# A nanobody against a bacterial diguanylate cyclase

The target, a bacterial diguanylate cyclase: MEQSRRSGIPMTLLALDLDWFKSINDSLGHQAGDAALRGVADILRARIRRSDRAFRIGGEEFLTFLYGADAERGRQIAEDLRNAVASKPLVPGRPITVSIGVAAYSGDQNWEQWLNRCDQNLYGAKAAGRNAVVG

The starting nanobody binder, numbered sequentially along its chain: QVQLVESGGGLVQAGGSLRLSCAASGSHFFFPFLGWYRQAPGKQRELVATILVDFLTDYADSVKGRFTISRDNAKNTVYLQMNSLKPEDTAVYYCRHLGFRRSSSEDYWGQGTQVTVSS

Predicted starting complex, target first:
């Protein structure tokens, strides 16, 4: 918030969740689930910039901060990430996809409201059939 | 269960410094929001400082330039360096760890540590 307010540089938040992760673990074991998580993390690391930040925040969830990206750029990056995950054979014989919520920072919101809006968009992507970007 | 323990409070003269610490135990989840709040007698709890992840900070106007929030992710600990303390900084200070998962409401607060700034 302060950094963006002071410089006027836009920021966009991505919340990513691996689709059907429990099913991957239950049907193929935890080593397959770990491989999926590692694969998604590698794709994120390869596609974000030095000024960006990506964190694993739960068992199958990632949070990514895009410094300098407005809403349109954030959606494009999210769609590129979604396609990259969907196109790579991260787990042999099992397609892996992610659902992504996108939220550009609005100057009149606090951190909690910004995260909540992004999380609501993530839920929207799951409700839309997963393997989708909302926001 | 996650338990938050604050430390570093006490009595200090105006112009002095204190460093508060808040360590989390019992959970290894990364908490993207860490914060410090304070409550003076008869007043509502107010935001003092927040740190998002490892680099995005925000401060109440009344403490800007005097207080610095930081975190150590390896220790699951958030700090508040308080310099140039004033009597109006007297309050119980609470740390907050807020997770991303709104559905399970991972919103944790410490028990508080008293900071008293004398004349």
């Amino acid at each position: 918030m302060e950094q963006s307010r002071r410089s006027g540089i836009p920021m966009t938040l991505l919340a990513l969740d691996l689709d059907w992760f429990k099913s991957i673990n239950d049907s193929l074991g935890h080593q397959a689930g770990d491989a999926a998580l590692r694969g998604v993390a590698d794709i994120l690391r390869a596609r974000i910039r030095r000024s960006d930040r990506a964190f694993r925040i739960g068992g199958e969830e990632f949070l990514t901060f895009l410094y300098g990206a407005d809403a349109e750029r954030g959606r494009q990056i999210a769609e590129d990430l979604r396609n990259a995950v969907a196109s790579k054979p991260l787990v042999p014989g099992r397609p892996i996809t992610v659902s992504i919520g996108v939220a550009a920072y609005s100057g009149d919101q606090n951190w909690e409201q910004w995260l909540n809006r992004c999380d609501q968009n993530l839920y929207g992507a799951k409700a839309a059939g997963r393997n989708a970007v909302v926001g | 269960q996650v338990q938050l323990v604050e430390s570093g409070g006490g009595l200090v003269q105006a112009g002095g410094s204190l460093r508060l610490s808040c360590a989390a135990s019992g959970s290894h989840f990364f908490f993207p929001f860490l914060g410090w709040y304070r409550q003076a007698p008869g007043k509502q709890r107010e935001l003092v400082a927040t740190i998002l992840v490892d680099f995005l900070t925000d401060y109440a106007d009344s403490v800007k330039g005097r207080f610095t929030i930081s975190r150590d992710n390896a220790k699951n600990t958030v700090y508040l360096q308080m310099n140039s303390l004033k009597p109006e900084d007297t309050a119980v200070y609470y740390c907050r760890h807020l997770g991303f998962r709104r559905s399970s409401s991972e919103d944790y607060w410490g028990q508080g540590t008293q900071v008293t700034v004398s004349s």

All structures and binding effects described here were computed, and none was measured.

## CDR1 and CDR2 at the target's helix and strands

Round 1 made the CDR1 edit F33L, and the variant was predicted to bind far more tightly than the starting design. The phenylalanine had rested against W111 and L115 on a target helix. Leucine kept W111 and touched E112, while binder F29 and F30 gained contact with target I57. The smaller side chain may have let CDR1 settle closer. This design became the reference.

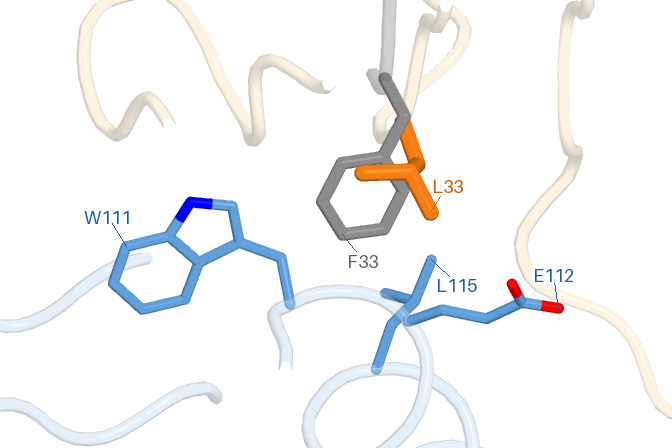
F33L beside target W111, E112 and L115, with the old side chain gray, the new one orange and target residues blue. Only one of the repeated predictions is pictured each time, with dashes for its possible hydrogen bonds; the text follows the consensus of the predictions, so the two can differ.

After round 2's F29Y and P32L in CDR1 and D54F in CDR2, the binder was expected to bind far more loosely. Binder Y29 lost the hold F29 had on the target's I57–G59 loop, while L32 touched target L63 and L115 as proline had. Binder F54 traded a salt bridge with target R53 for contact with target F55 alone. The edits were dropped.

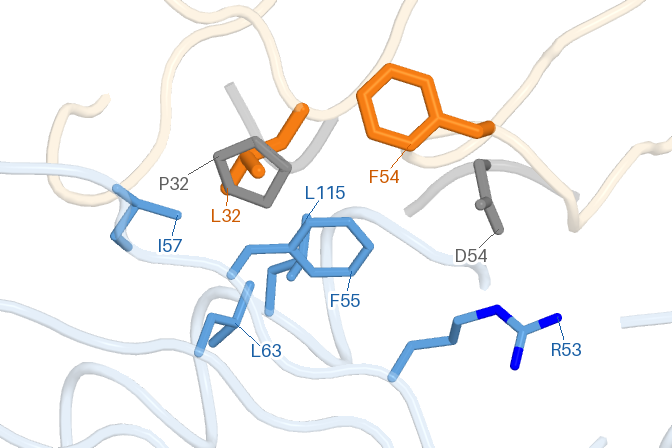
P32L and D54F with target R53, F55, I57, L63 and L115.

Round 3 combined F29Y, F30I and D54F, which were predicted to leave the binder holding the target more tightly. This time Y29 stayed on the target's I57–G59 loop, although I30 only grazed target F55 and I57, where F30 had packed. Binder F54 spread across L13, R53, F55, L63 and F65 on the target's strands, a largely hydrophobic patch that plausibly repaid the lost salt bridge. Since round 2 shared F29Y and D54F, the difference lay in keeping P32, adding F30I, or both. This became the reference.

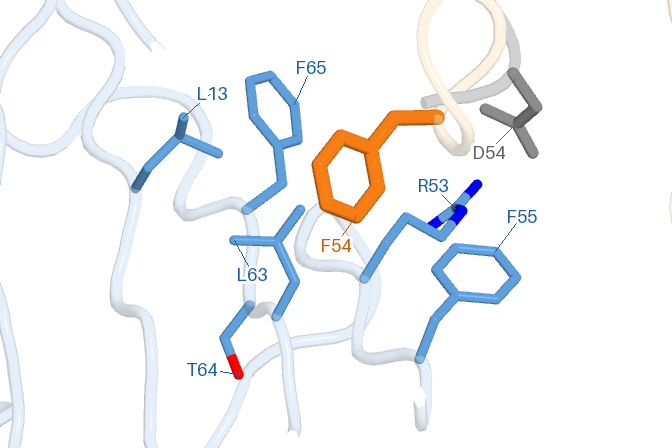
D54F among target L13, R53, F55, L63, T64 and F65.

In round 4, P32L, L52P and the CDR3 edit S103G sent predicted affinity sharply down. Binder P32 had touched target I57 and L115, L52 had lain against W111, W114 and L115, and S103 had hydrogen-bonded to E61. The variant could not be placed reliably, so its contacts were unknown. Proline at 52 may have distorted CDR2, but no edit was isolated, and none was kept.

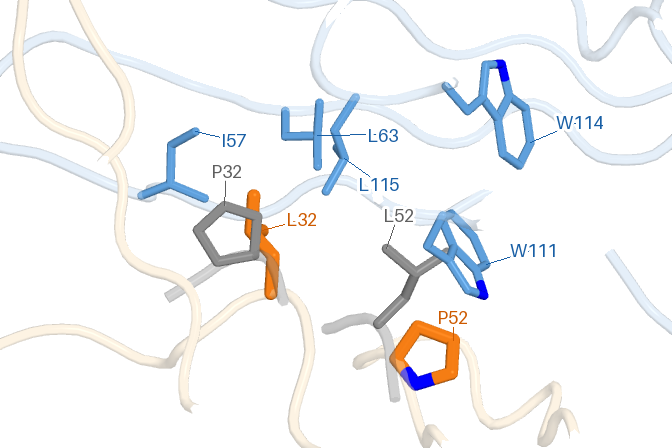
P32L and L52P with target I57, L63, W111, W114 and L115.

## The CDR2 and CDR3 contact surfaces

The binding prediction for round 5's T50S, F54W and F100S was a loss. Binder position 50 skimmed target W111 either way. The bulkier W54 retained only target F55 from the strand patch, and S100 merely brushed the area where F100 had met target A15, I57, L115 and D119. The pose shifted, perhaps because two hydrophobic anchors weakened together. The reference stood.

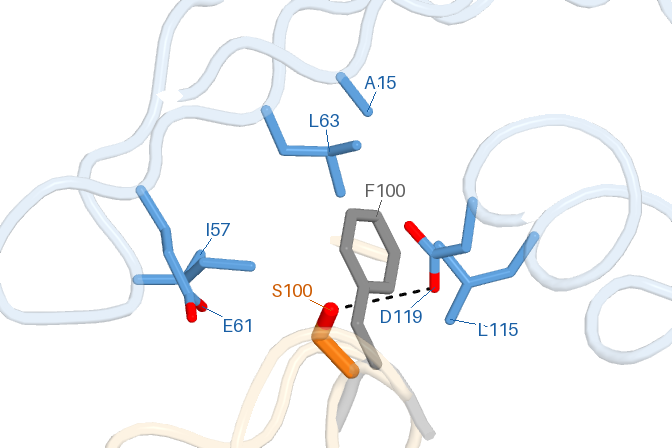
F100S with target A15, I57, E61, L63, L115 and D119.

Once T57W was introduced in round 6, the binder was predicted to bind more loosely. Binder T57 had made a backbone hydrogen bond to target W111, whereas tryptophan hardly reached that residue. Binder I30 gained contact with target I57, but F54 lost target L13 and R53. The large ring apparently disturbed CDR2 without finding a site of its own, and it was not kept.

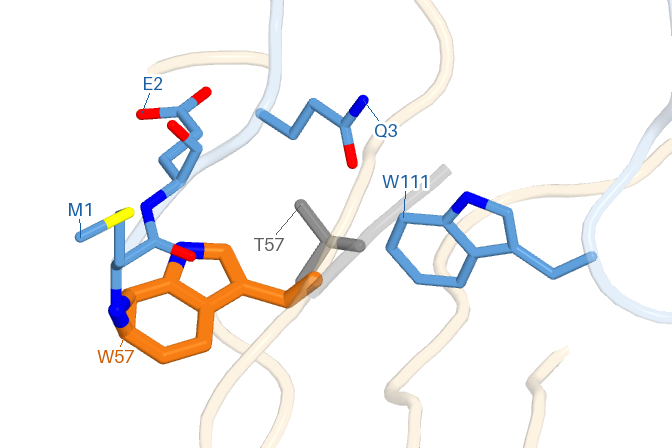
T57W near target M1, E2, Q3 and W111.

Round 7's Y29L and D58E variant was expected to bind less tightly than the reference. Binder L29 only grazed the target loop that tyrosine had covered. The longer E58 kept aspartate's salt bridge to target R5 and added contact with N110 and a hydrogen bond to the W111 backbone. Meanwhile, binder F54 lost target L13, R53 and L63, which may have outweighed those gains at the rim. Both edits were set aside.

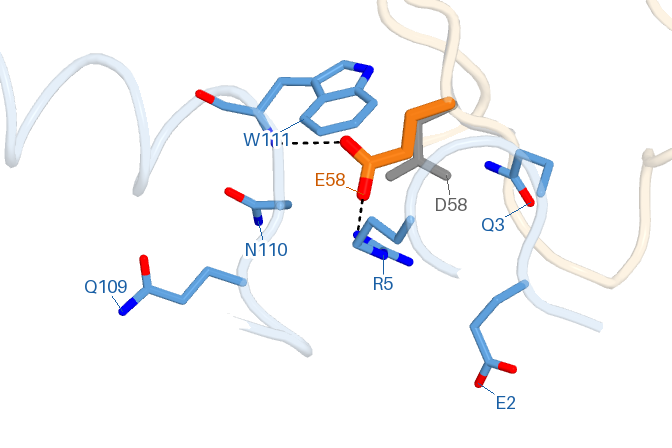
D58E with target E2, Q3, R5, Q109, N110 and W111.

After F100Y in round 8, modelled binding was looser. The CDR3 ring still met target L115 and D119, but exchanged A15 and I57 for N116. Binder L33 also lost target L115, and F54 lost L13. The added hydroxyl may have steered the ring from nonpolar residues toward more polar surroundings. F100 stayed.

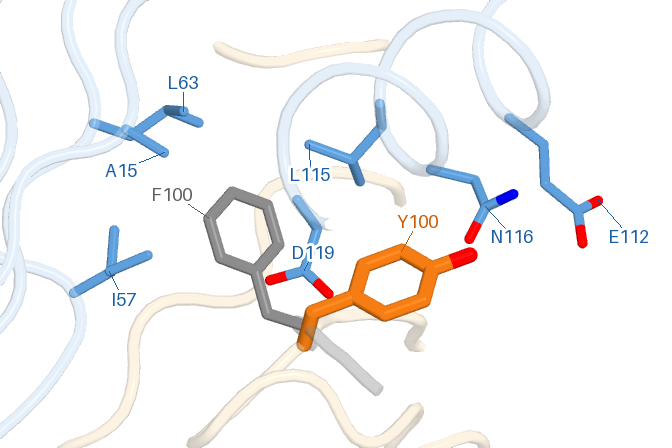
F100Y with target A15, I57, L63, E112, L115, N116 and D119.

Round 9's R96H and S103N were expected to leave the binder far more weakly bound. Binder R96 had formed a salt bridge with target E112, and S103 a hydrogen bond with E61. Neither replacement made a lasting contact. Histidine is shorter than arginine and mostly uncharged, making it a poor substitute opposite glutamate, though its share of the loss was not isolated. The reference was unchanged.

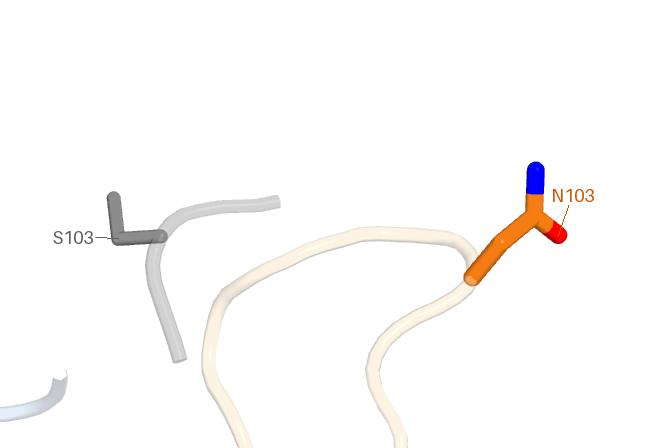
S103N, with the old binder overlaid on the new pose and no target residue near enough to draw.

## Around the target's W111, W114 and L115

With I30F and L52F in round 10, predicted affinity went down. Binder F30 lay against target F55 and I57 and formed a backbone hydrogen bond with R56, where isoleucine had made little contact. Binder F52 kept leucine's helix contacts and reached target L13. However, F54 lost target L13 and L63, and L33 lost L115, suggesting that the new rings displaced their neighbors. Neither edit was retained.

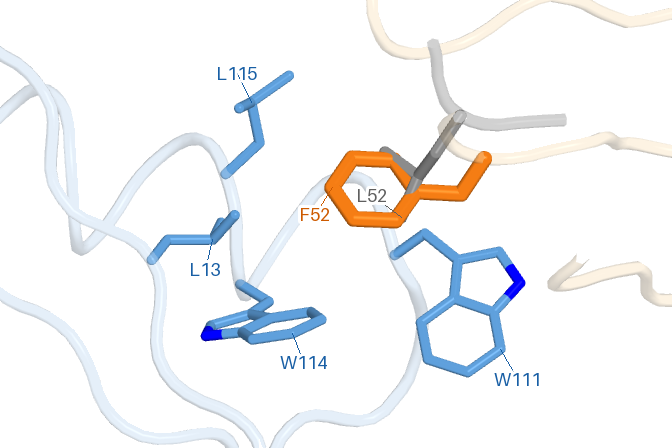
L52F with target L13, W111, W114 and L115.

The computed binding call for round 11's L56F, D58E and F100W was a large loss. Binder F56 kept target W111 but exchanged F65 for M11 and Y67. E58 lacked the salt bridge to target R5, while W100 added L63 to phenylalanine's contacts. The pose moved, and binder F54 lost target L13, R53 and L63. Extra bulk may have levered the binder out of place, and the edits were discarded.

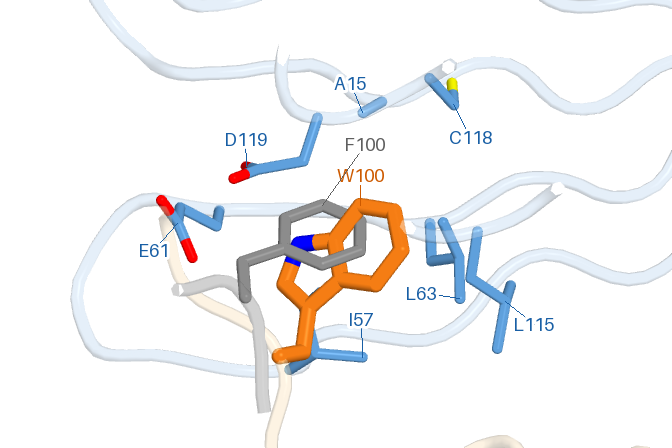
F100W with target A15, I57, E61, L63, L115, C118 and D119.

Once L52V was made in round 12, modelled binding became far looser. Binder L52 had fitted against target W111, W114 and L115, but the valine variant gave no dependable placement, so new contacts could not be read. Valine is shorter and branches next to the backbone, so it may have lacked the reach or shape for this site. L52 remained.

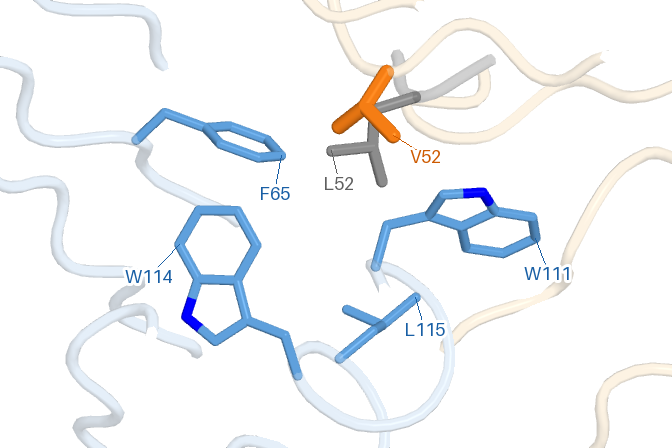
L52V with target F65, W111, W114 and L115.

The round 13 variant, L52W with S103K, was predicted to bind far less tightly than the reference. Binder W52 kept the helix contacts and extended to target L13 and L63, while F54 again lost L13. K103 found no steady partner to replace serine's bond to target E61. Together with rounds 10 and 12, this suggested that position 52 needed to reach the helix without intruding on F54's patch. Both edits were dropped.

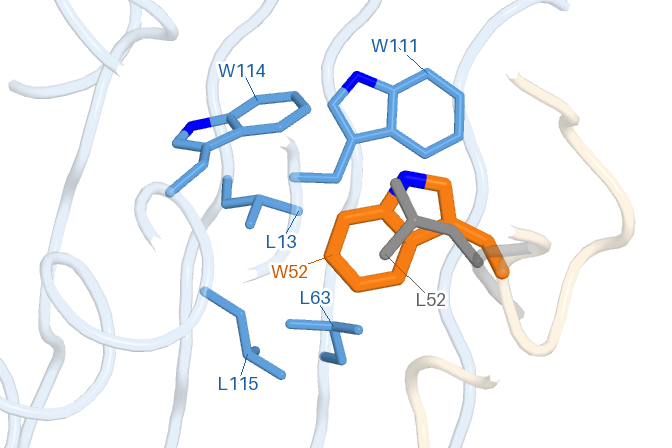
L52W with target L13, L63, W111, W114 and L115.

## The loops along the target's strands and helix

After V53I and S103G in round 14, the binder was predicted to bind more tightly. Binder I53 touched target F55, as valine had. G103 gave up the bond to target E61 and instead hydrogen-bonded through its backbone to D119 and Q120, perhaps because glycine let CDR3 bend toward the helix. Binder I30 gained a backbone hydrogen bond with target I57, though Y29 lost G58 and G59, and F100 lost A15 while gaining E112. Neither edit could be credited alone, and both entered the reference.

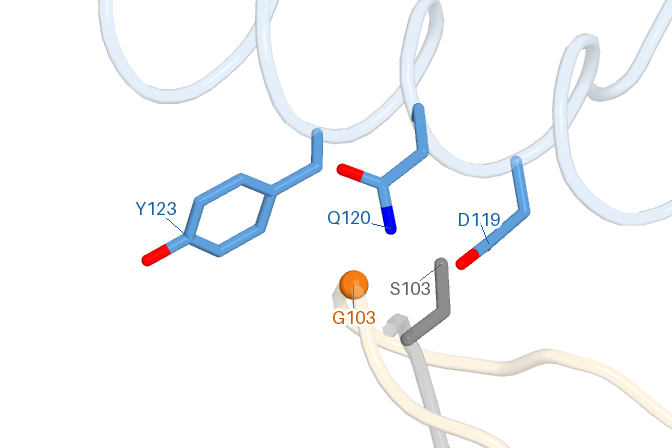
S103G near target D119, Q120 and Y123, with the old binder overlaid on the new pose.

Round 15's I30F, F54A and G103I were expected to loosen binding greatly. Binder F30 met target F55 and I57, but its backbone bond moved from I57 to R56. A54 was too small to keep steady contact with the strand patch, and I103 lost glycine's bonds to target D119 and Q120. The pose shifted, with binder L33 and L52 both leaving target L115. Emptying the patch was a plausible contributor, and nothing was carried forward.

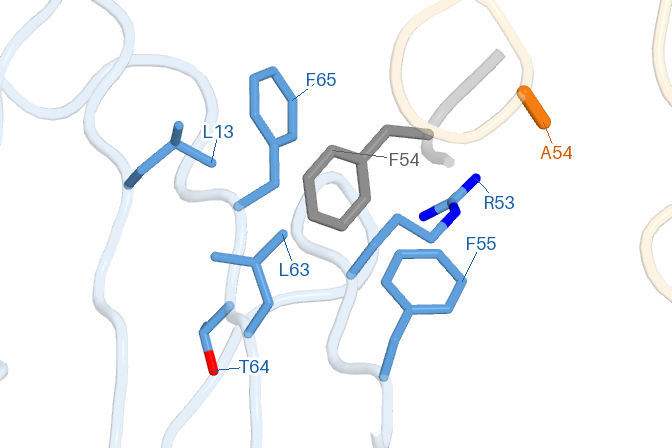
F54A with target L13, R53, F55, L63, T64 and F65.

With I30F and R96K in round 16, predicted affinity fell steeply. Binder F30 again bonded to the backbone of target R56 in place of I57. K96 kept a positive charge but scarcely contacted target E112, suggesting that the salt bridge relied on arginine's reach and geometry. The binder also moved, and F54 lost target L13 and L63. The reference held.

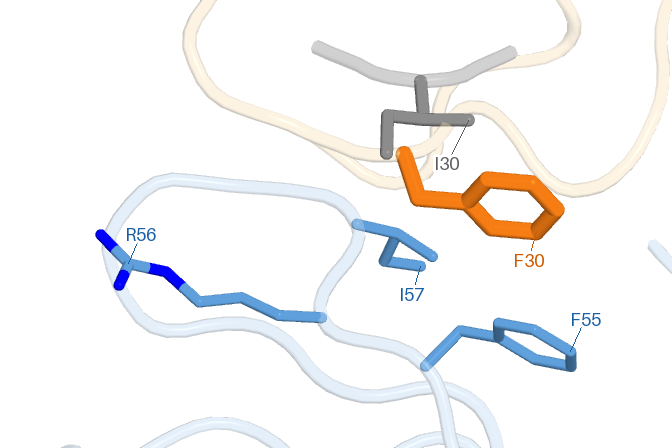
I30F beside target F55, R56 and I57.

For round 17's L52F, F54M and T57W, the binding forecast was a large loss. Binder L52 and F54 had covered the target's hydrophobic helix and strand patches, while T57 had only skimmed E2 and W111. No trustworthy pose emerged, so contacts could not explain the result. T57W had already been unfavorable alone, and changing both CDR2 anchors may have compounded it. The edits were dropped.

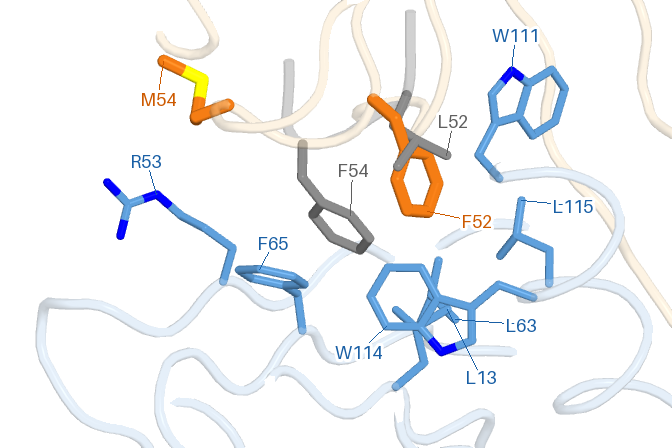
L52F and F54M with target L13, R53, L63, F65, W111, W114 and L115.

Once L98R, R102P and G103D were made in round 18, the binder was predicted to bind about as before. Binder R98 added a salt bridge with target E112, which leucine had simply touched, and a hydrogen bond to N116. P102 rested against target N116 and D119 but lost the backbone bond to D119, and D103 made no steady contact. These CDR3 gains and losses may have cancelled, and the reference was kept.

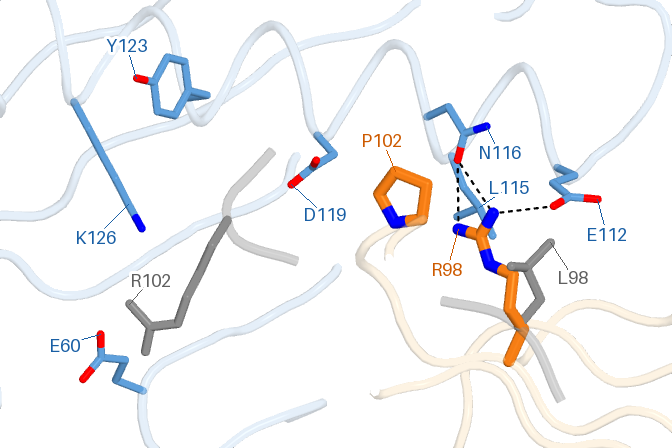
L98R and R102P with target E60, E112, L115, N116, D119, Y123 and K126.

## What the target wants from a binder

The best design was the round 14 reference, carrying F29Y, F30I, F33L, V53I, D54F and S103G. It had a confidently modelled interface and was predicted to bind far more tightly than the starting design.

Its sequence: QVQLVESGGGLVQAGGSLRLSCAASGSHYIFPLLGWYRQAPGKQRELVATILIFFLTDYADSVKGRFTISRDNAKNTVYLQMNSLKPEDTAVYYCRHLGFRRGSSEDYWGQGTQVTVSS

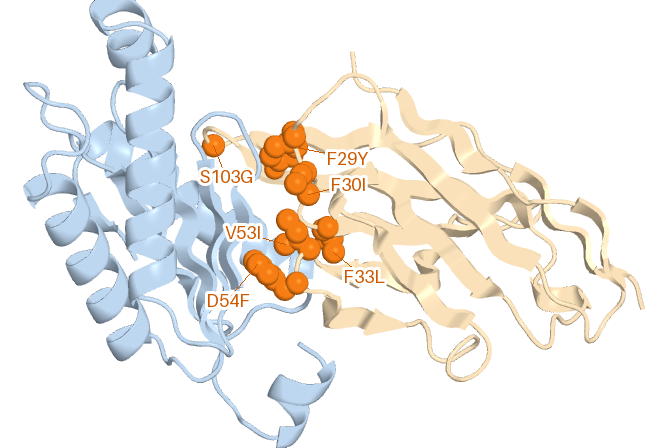
The whole final complex, with the target pale blue, the binder pale orange and side chains that differ from the start as orange spheres.

The predictions favored a hydrophobic center with closely fitted side chains. Leucines at binder positions 33 and 52 suited the target helix around W111 and L115, and phenylalanine at 54 covered the strand patch of L13, F55, L63 and F65. At 100, against target L115, phenylalanine was preferred to tyrosine. Single edits supported the choices at 33, 52 and 100, while the case for F54 rested on combined edits and on how often predicted losses pulled it away from target L13.

Around that center, the predictions favored arginine at binder position 96 opposite target E112, and glycine at 103, whose backbone met D119 and Q120. Binder R101 also formed a salt bridge with target E61, but was never varied. In CDR1, the favored design kept P32 and placed Y29 and I30 along target I57.

The predictions argued against shortening binder L52 or putting tryptophan at 57. Less directly, since the edits came in combinations, they disfavored aromatics at 52, leucine at 32, restoring F30, and replacing F54 or R96. Added contacts from a larger side chain often came with losses for its neighbors, so the predictions favored keeping the helix and strand patches occupied together.